Researcher: The target is the addiction module toxin RelE from Streptomyces, possibly a single domain of it: MSEAFFSDAAEKILRELTRSEQAAVESVRRALEDDPDPEHARGLPDADPRSESHVVELLPEQTGGRGISVVYRYSQDLDAALILWLIAGP

The starting binder is a nanobody, numbered sequentially along its chain: EVQLVESGGGLVQPGGSLTLSCAASGFSSRFDLMAWYRQAPGKKRELVAGVLDDGDTFYMDSVKGRFTISRDNAKNSVYLQMNSLRAEDTAVYYCAAGSEEDPSVLYWGQGTLVTVSS

How does it sit?

Modeller: All structures and binding effects here are computed, not measured. The binder's Asp32, Leu33, Glu100 and Pro103 gather around target Trp85. In CDR2, Asp56 forms a salt bridge with target Arg73, and Phe58 rests against target Ser53 and Val71. Framework residues add further contacts. This design is our first reference.

Researcher: Is the T57K variant a stronger or weaker binder than the reference?

Modeller: Neither; predicted binding is about equal, so the reference stays. In CDR2, Thr57 shares a backbone hydrogen bond with target Ser53, whereas lysine only brushes that stretch. This bond appears dispensable.

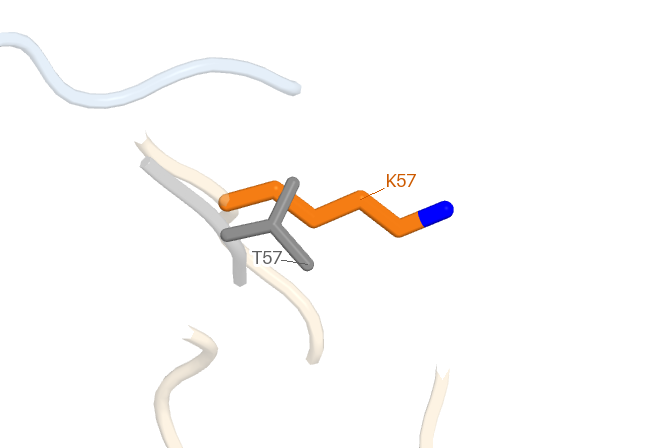
T57K, with the old side chain gray and the new one orange; target residues, blue in close-ups, are too distant to appear. The close-ups each come from a single predicted structure, whose polar contacts are dashed; the description keeps to bonds found in a majority of the models.

Researcher: Do D56N, F58H and S99I leave the target bound more firmly?

Modeller: No, far less firmly in the prediction, with no reliable placement. Asparagine removes the charge facing target Arg73, histidine makes the contact with target Val71 more polar, and isoleucine adds CDR3 bulk near target Trp85. Any could be responsible.

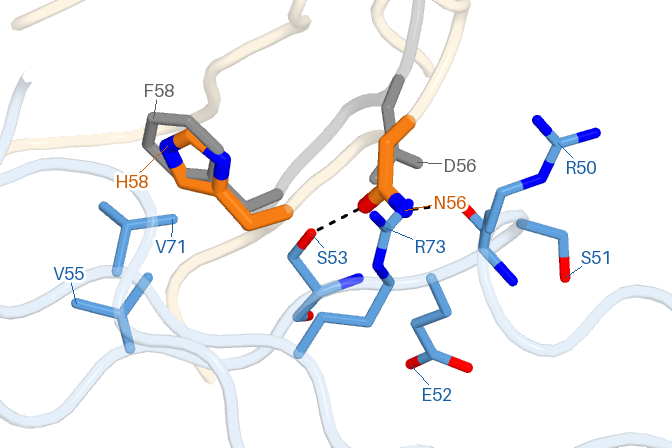
D56N and F58H with target Ser53, Val55, Val71 and Arg73.

Researcher: Could D56R, G98N and P103S boost affinity?

Modeller: No, predicted binding falls sharply, and the pose is uncertain. Arginine could repel target Arg73, which aspartate attracts. In CDR3, asparagine adds a side chain beside target Trp85, while serine replaces a ring nestled against target Lys12, Ile13 and Trp85.

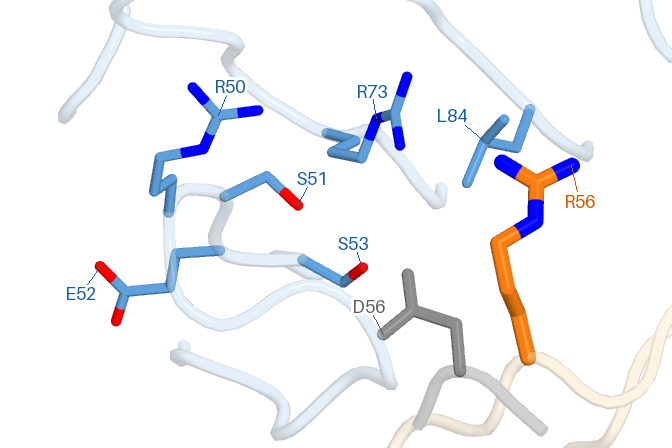
D56R with target Arg50, Ser53 and Arg73.

Researcher: Which describes L33Y, stronger or weaker?

Modeller: Much weaker, as modelled. Leu33 in CDR1 lies against target Trp85 and Ile87. Tyrosine yields no dependable pose, but I infer that its larger, polar-tipped ring fits this hydrophobic patch poorly.

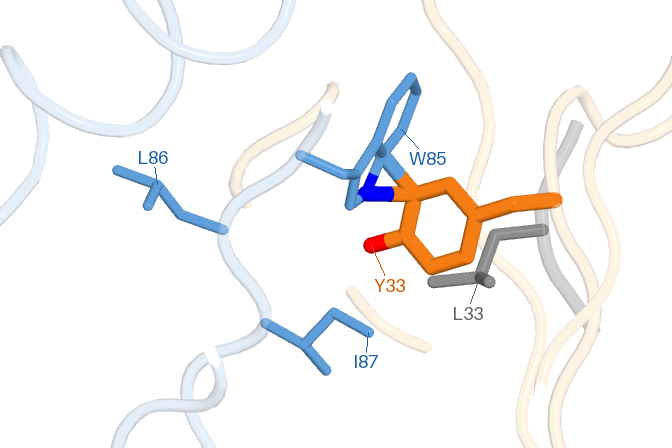
L33Y with target Trp85, Leu86 and Ile87.

Researcher: Is the target held more firmly with D56W, E100Q and S104N?

Modeller: No, the predicted hold is weaker, and the new contacts are unresolved. Tryptophan cannot keep the salt bridge to target Arg73. In CDR3, Glu100 loses its charge beside target Ala9 and Trp85, and Ser104, hydrogen-bonded to target Glu16, becomes a larger amide.

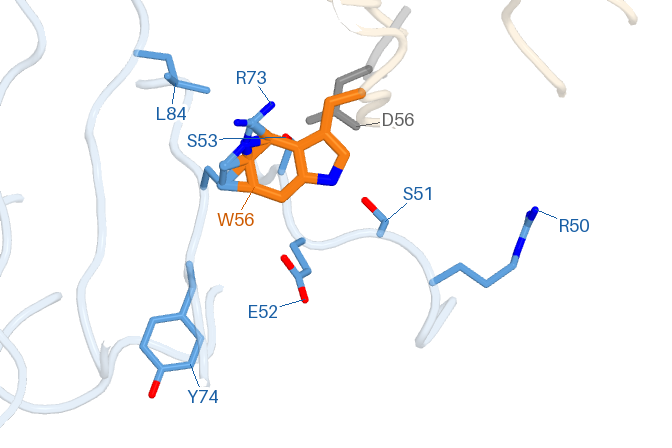
D56W with target Ser53, Arg73 and Leu84.

Researcher: Could L33I, Y59V and P103L improve binding?

Modeller: No, they are expected to reduce it, leaving no clear pose. Binder positions 33 and 103, both against target Trp85, stay nonpolar, so shape may matter there. Tyr59 in CDR2 only grazes target Val55, though its loss could contribute too.

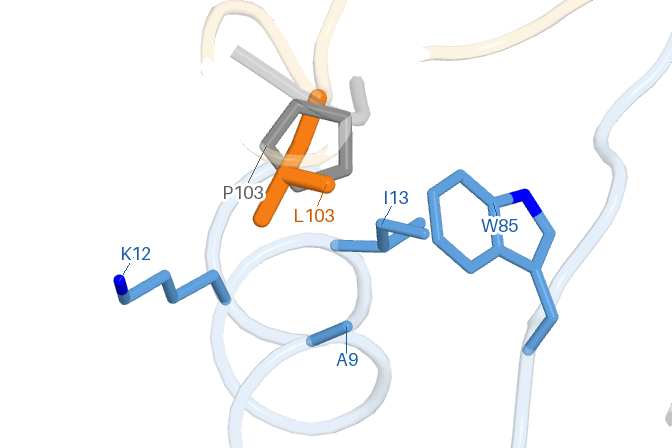
P103L with target Ala9, Lys12, Ile13 and Trp85.

Researcher: Do F58I, S99N and S104Y make a stronger binder or a weaker one?

Modeller: A far weaker one by prediction, without a settled placement. The binder gives up its aromatic ring against target Val71, alters a light contact with target Trp85, and replaces the serine bonded to target Glu16. These effects cannot be separated.

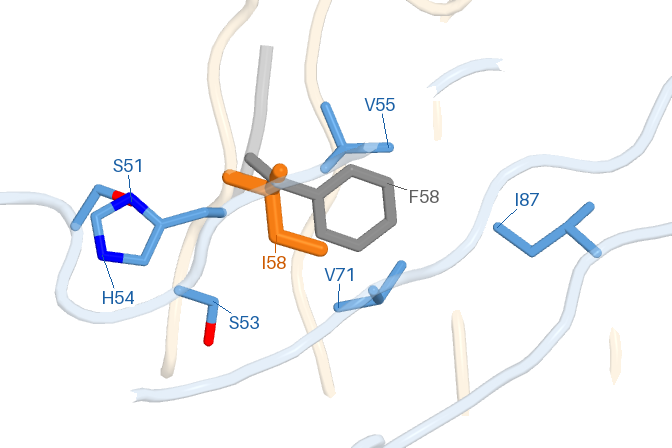
F58I with target Ser53, Val55 and Val71.

Researcher: I'm curious whether D56Q, P103M and L106W tighten the hold.

Modeller: No, the computed hold loosens greatly, and the geometry is unclear. Glutamine offers target Arg73 no charge, methionine removes proline's constraint on CDR3, and tryptophan enlarges a residue that only skims target Ile87.

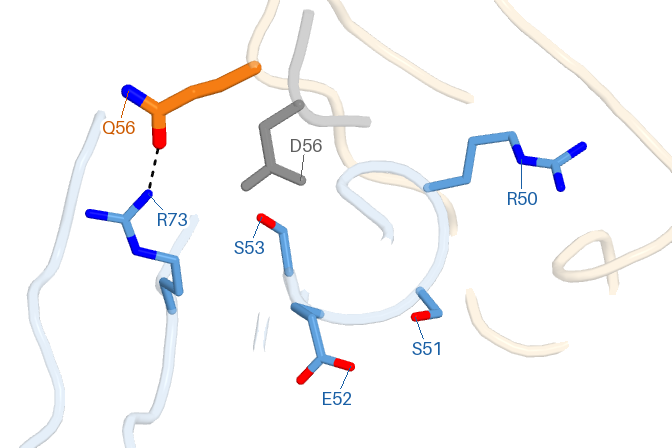
D56Q with target Glu52, Ser53 and Arg73.

Researcher: Could P103D alone raise affinity?

Modeller: No, predicted affinity drops. Aspartate might seem a partner for target Lys12, but no trustworthy pose supports that. Binder Pro103 also contacts target Ile13 and Trp85, which probably suit a nonpolar ring better than a charge.

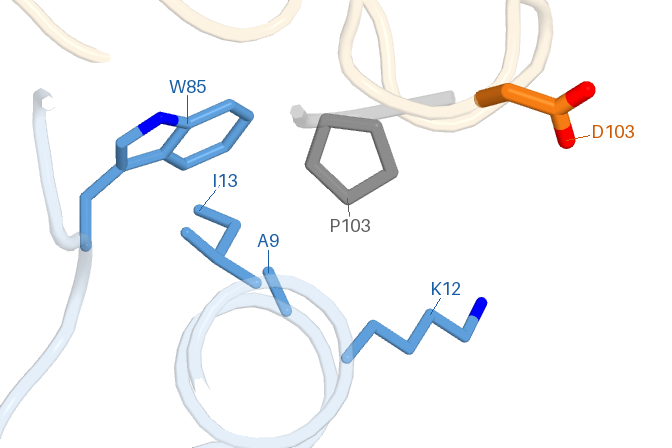
P103D laid onto the reference pose, with target Lys12, Ile13 and Trp85.

Researcher: Is the variant with F58L, P103Y and S104F stronger or weaker?

Modeller: Far weaker in the model, with its placement unresolved. Leucine offers target Val71 less surface than phenylalanine does, and two adjacent aromatics in CDR3 may crowd the target helix bearing Lys12, Ile13 and Glu16.

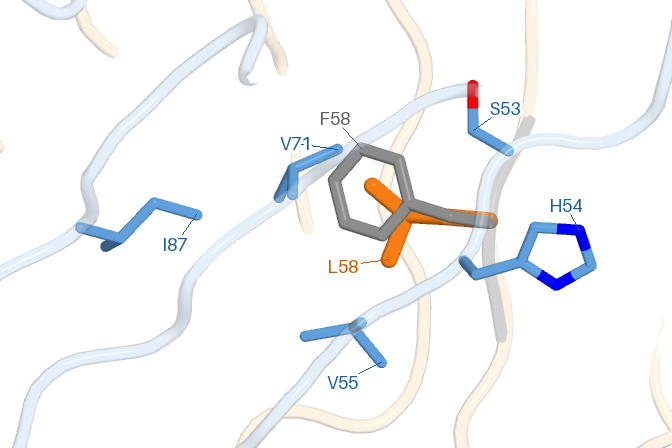
F58L laid onto the reference pose, with target Ser53, Val55 and Val71.

Researcher: Does S99T leave the target bound more firmly?

Modeller: Yes, more firmly by prediction, and it becomes the reference. Either side chain only brushes target Trp85, so direct contact doesn't explain the gain. Elsewhere, binder Tyr59 meets target Asp48 and binder Glu100 gains a backbone hydrogen bond to target Lys12, while framework Lys44 releases target Pro60 and Glu61. Branched threonine may adjust CDR3 and with it the binder's seating.

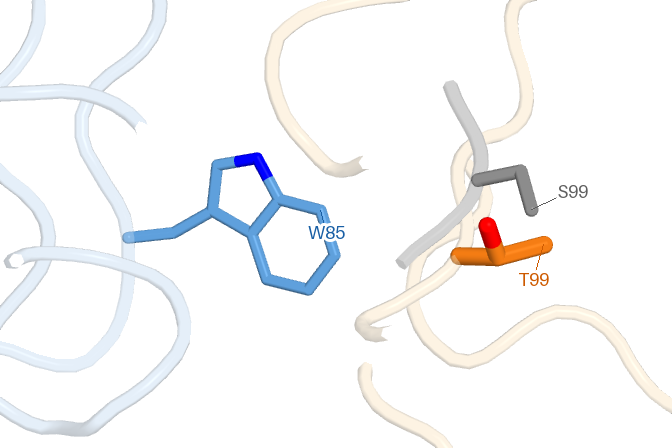
S99T with target Trp85.

Researcher: Could D32Y, P103V and S104V strengthen binding?

Modeller: No, a large loss is predicted, with no credible pose. Asp32 in CDR1 and Pro103 in CDR3 both lean on target Trp85, so replacing them may disturb its surroundings twice over. Binder Ser104 touches the target helix only lightly in this reference.

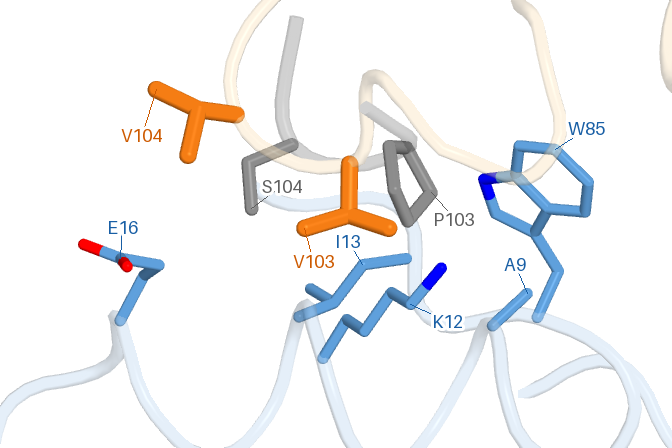
P103V and S104V laid onto the reference pose, with target Lys12, Ile13, Glu16 and Trp85.

Researcher: With D32I, F58I and E100D, is the binder stronger or weaker?

Modeller: Much weaker, as computed, and its contacts are uncertain. The ring against target Ser53 and Val71 goes again, and two neighbours of target Trp85 change: binder Asp32 turns hydrophobic, and binder Glu100 keeps its charge but loses reach.

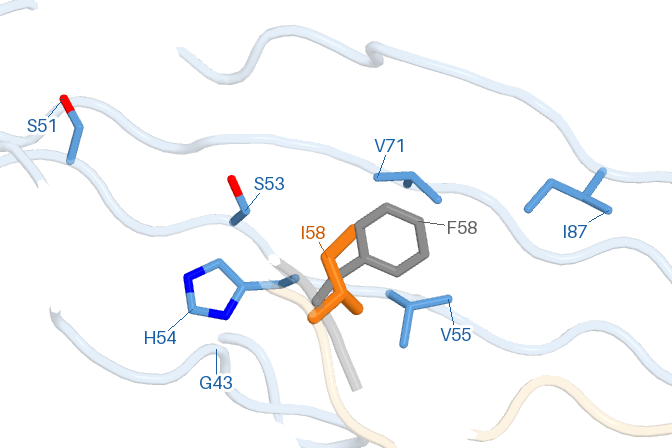
F58I with target Ser53, Val55, Val71 and Ile87.

Researcher: Does S104G give a firmer hold?

Modeller: No, the modelled hold is weaker, with no definite pose. Serine's faint contacts with target Lys12, Ile13 and Glu16 hardly explain that. Glycine may make this version of CDR3 too flexible.

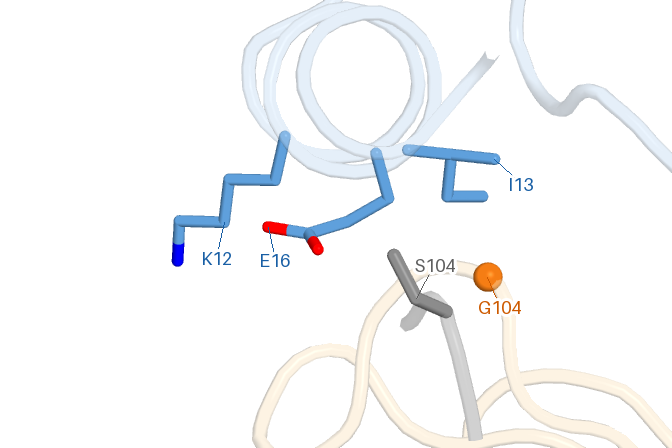
S104G with target Lys12, Ile13 and Glu16.

Researcher: Could L52F, T57A and S104Y boost affinity?

Modeller: Yes, predicted affinity rises, and all three join the reference. In CDR2, Leu52 scarcely reaches the target, whereas Phe52 presses against target Val71, Leu84 and Trp85, plausibly filling a hydrophobic gap. Binder Ala57 loses several of threonine's hydrogen bonds, including one to target Asp48, but keeps its backbone bond to target Ser51. Binder Tyr104 lies against target Ile13 and Glu16 and hydrogen-bonds to target Arg66, while framework Met60 meets target Glu57. No single mutation can take the credit.

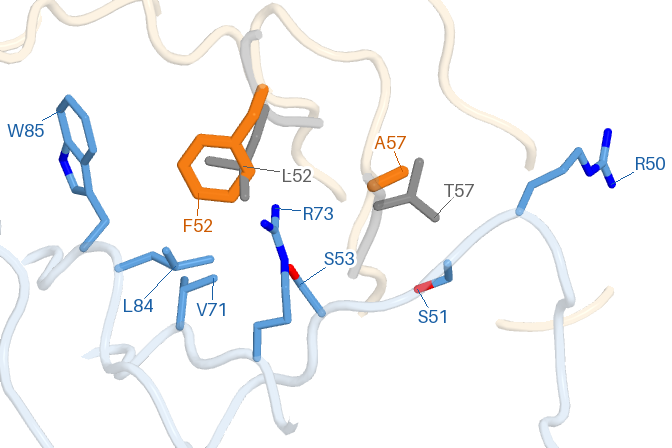
T57A and L52F with target Ser51, Val71, Leu84 and Trp85.

Researcher: Which describes G98E, stronger or weaker?

Modeller: Far weaker, according to the prediction. Gly98 in CDR3 just grazes target Trp85. Glutamate may lack room in this loop as it stands, though no reliable pose confirms that.

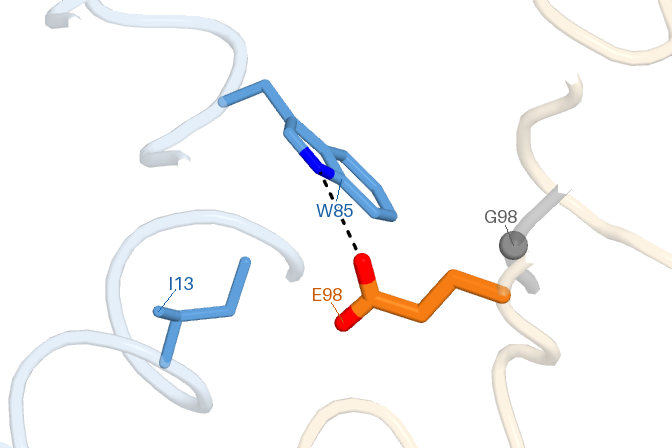
G98E with target Ile13 and Trp85.

Researcher: Is the target bound more firmly when G98E comes with Y104G and V105K?

Modeller: Yes, more firmly as modelled, and this becomes the reference. Binder Glu98 now rests against target Trp85 and hydrogen-bonds to it. Gly104 trades tyrosine's contacts for a light touch on target Ile13, and binder position 105 has no lasting contact before or after. Binder Leu33, Tyr37 and Ala57 gain contacts with target Ile87, Pro90 and Arg50 respectively, while binder Glu100 and Pro103 lose some. Glu98 and Gly104 each fare poorly when introduced alone, so context matters. Perhaps removing tyrosine lets CDR3 accommodate glutamate, though Lys105 may contribute.

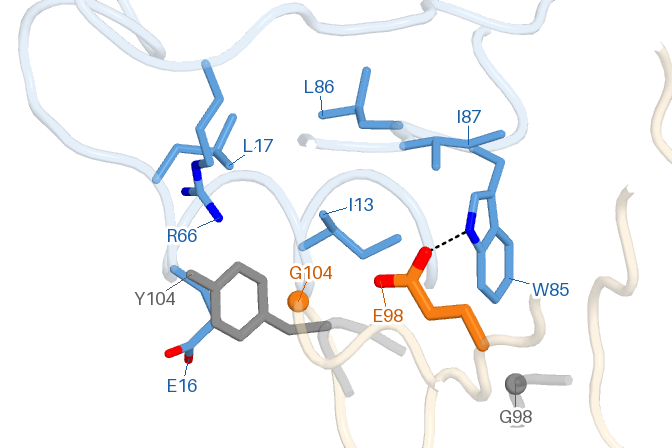
Y104G and G98E with target Ile13, Glu16, Arg66 and Trp85.

Researcher: Could S28T, S29F and R30I increase affinity?

Modeller: No, binding is expected to stay about level, and the reference stands. These CDR1 positions have no persistent target contact in either form. Binder Asp56 loses its contacts with target Glu52 and the Ser53 backbone, at no evident cost.

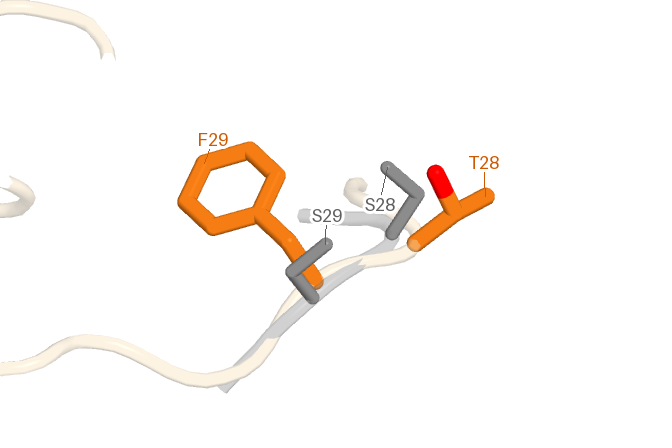
S28T and S29F, with no target residue near enough to draw.

Researcher: Which design is best overall?

Modeller: The one carrying L52F, T57A, G98E, S99T, S104G and V105K relative to the start: EVQLVESGGGLVQPGGSLTLSCAASGFSSRFDLMAWYRQAPGKKRELVAGVFDDGDAFYMDSVKGRFTISRDNAKNSVYLQMNSLRAEDTAVYYCAAETEEDPGKLYWGQGTLVTVSS

It is predicted to bind far better than the starting design, with moderate confidence in its interface.

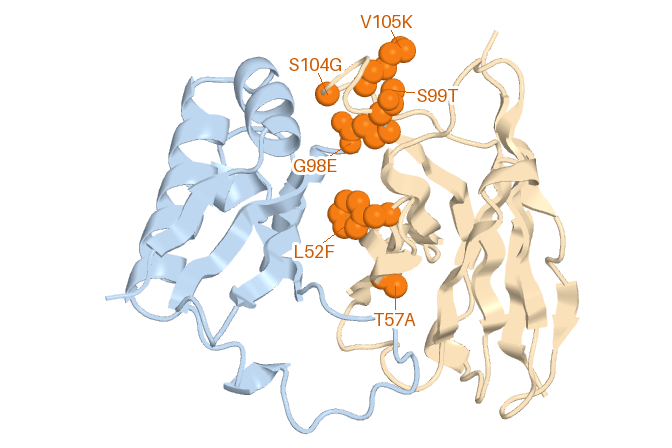
The final complex, with the target pale blue, the binder pale orange and the side chains that differ from the start as orange spheres.

Researcher: What does this target want from a binder?

Modeller: The predictions favor surrounding target Trp85, here with binder Asp32, Leu33, Phe52, Glu98 and Glu100. They favor aromatic rings at binder positions 52 and 58 over the hydrophobic strand surface around target Val71, aspartate at 56 facing target Arg73, and proline at 103 against the target helix. Threonine at binder position 99 seems to help indirectly. Single mutations support Leu33, Thr99 and Pro103, whereas the evidence for positions 52, 56 and 58 comes from combinations.

They argue against tyrosine at binder position 33 and aspartate at 103 and, less directly, against losing the charge at 56 or the phenylalanine at 58. The changes tried at 28 to 30, away from the interface, offer no gain. CDR3 mutations are best judged together, since Glu98 is favored only in the variant that also carries Gly104 and Lys105.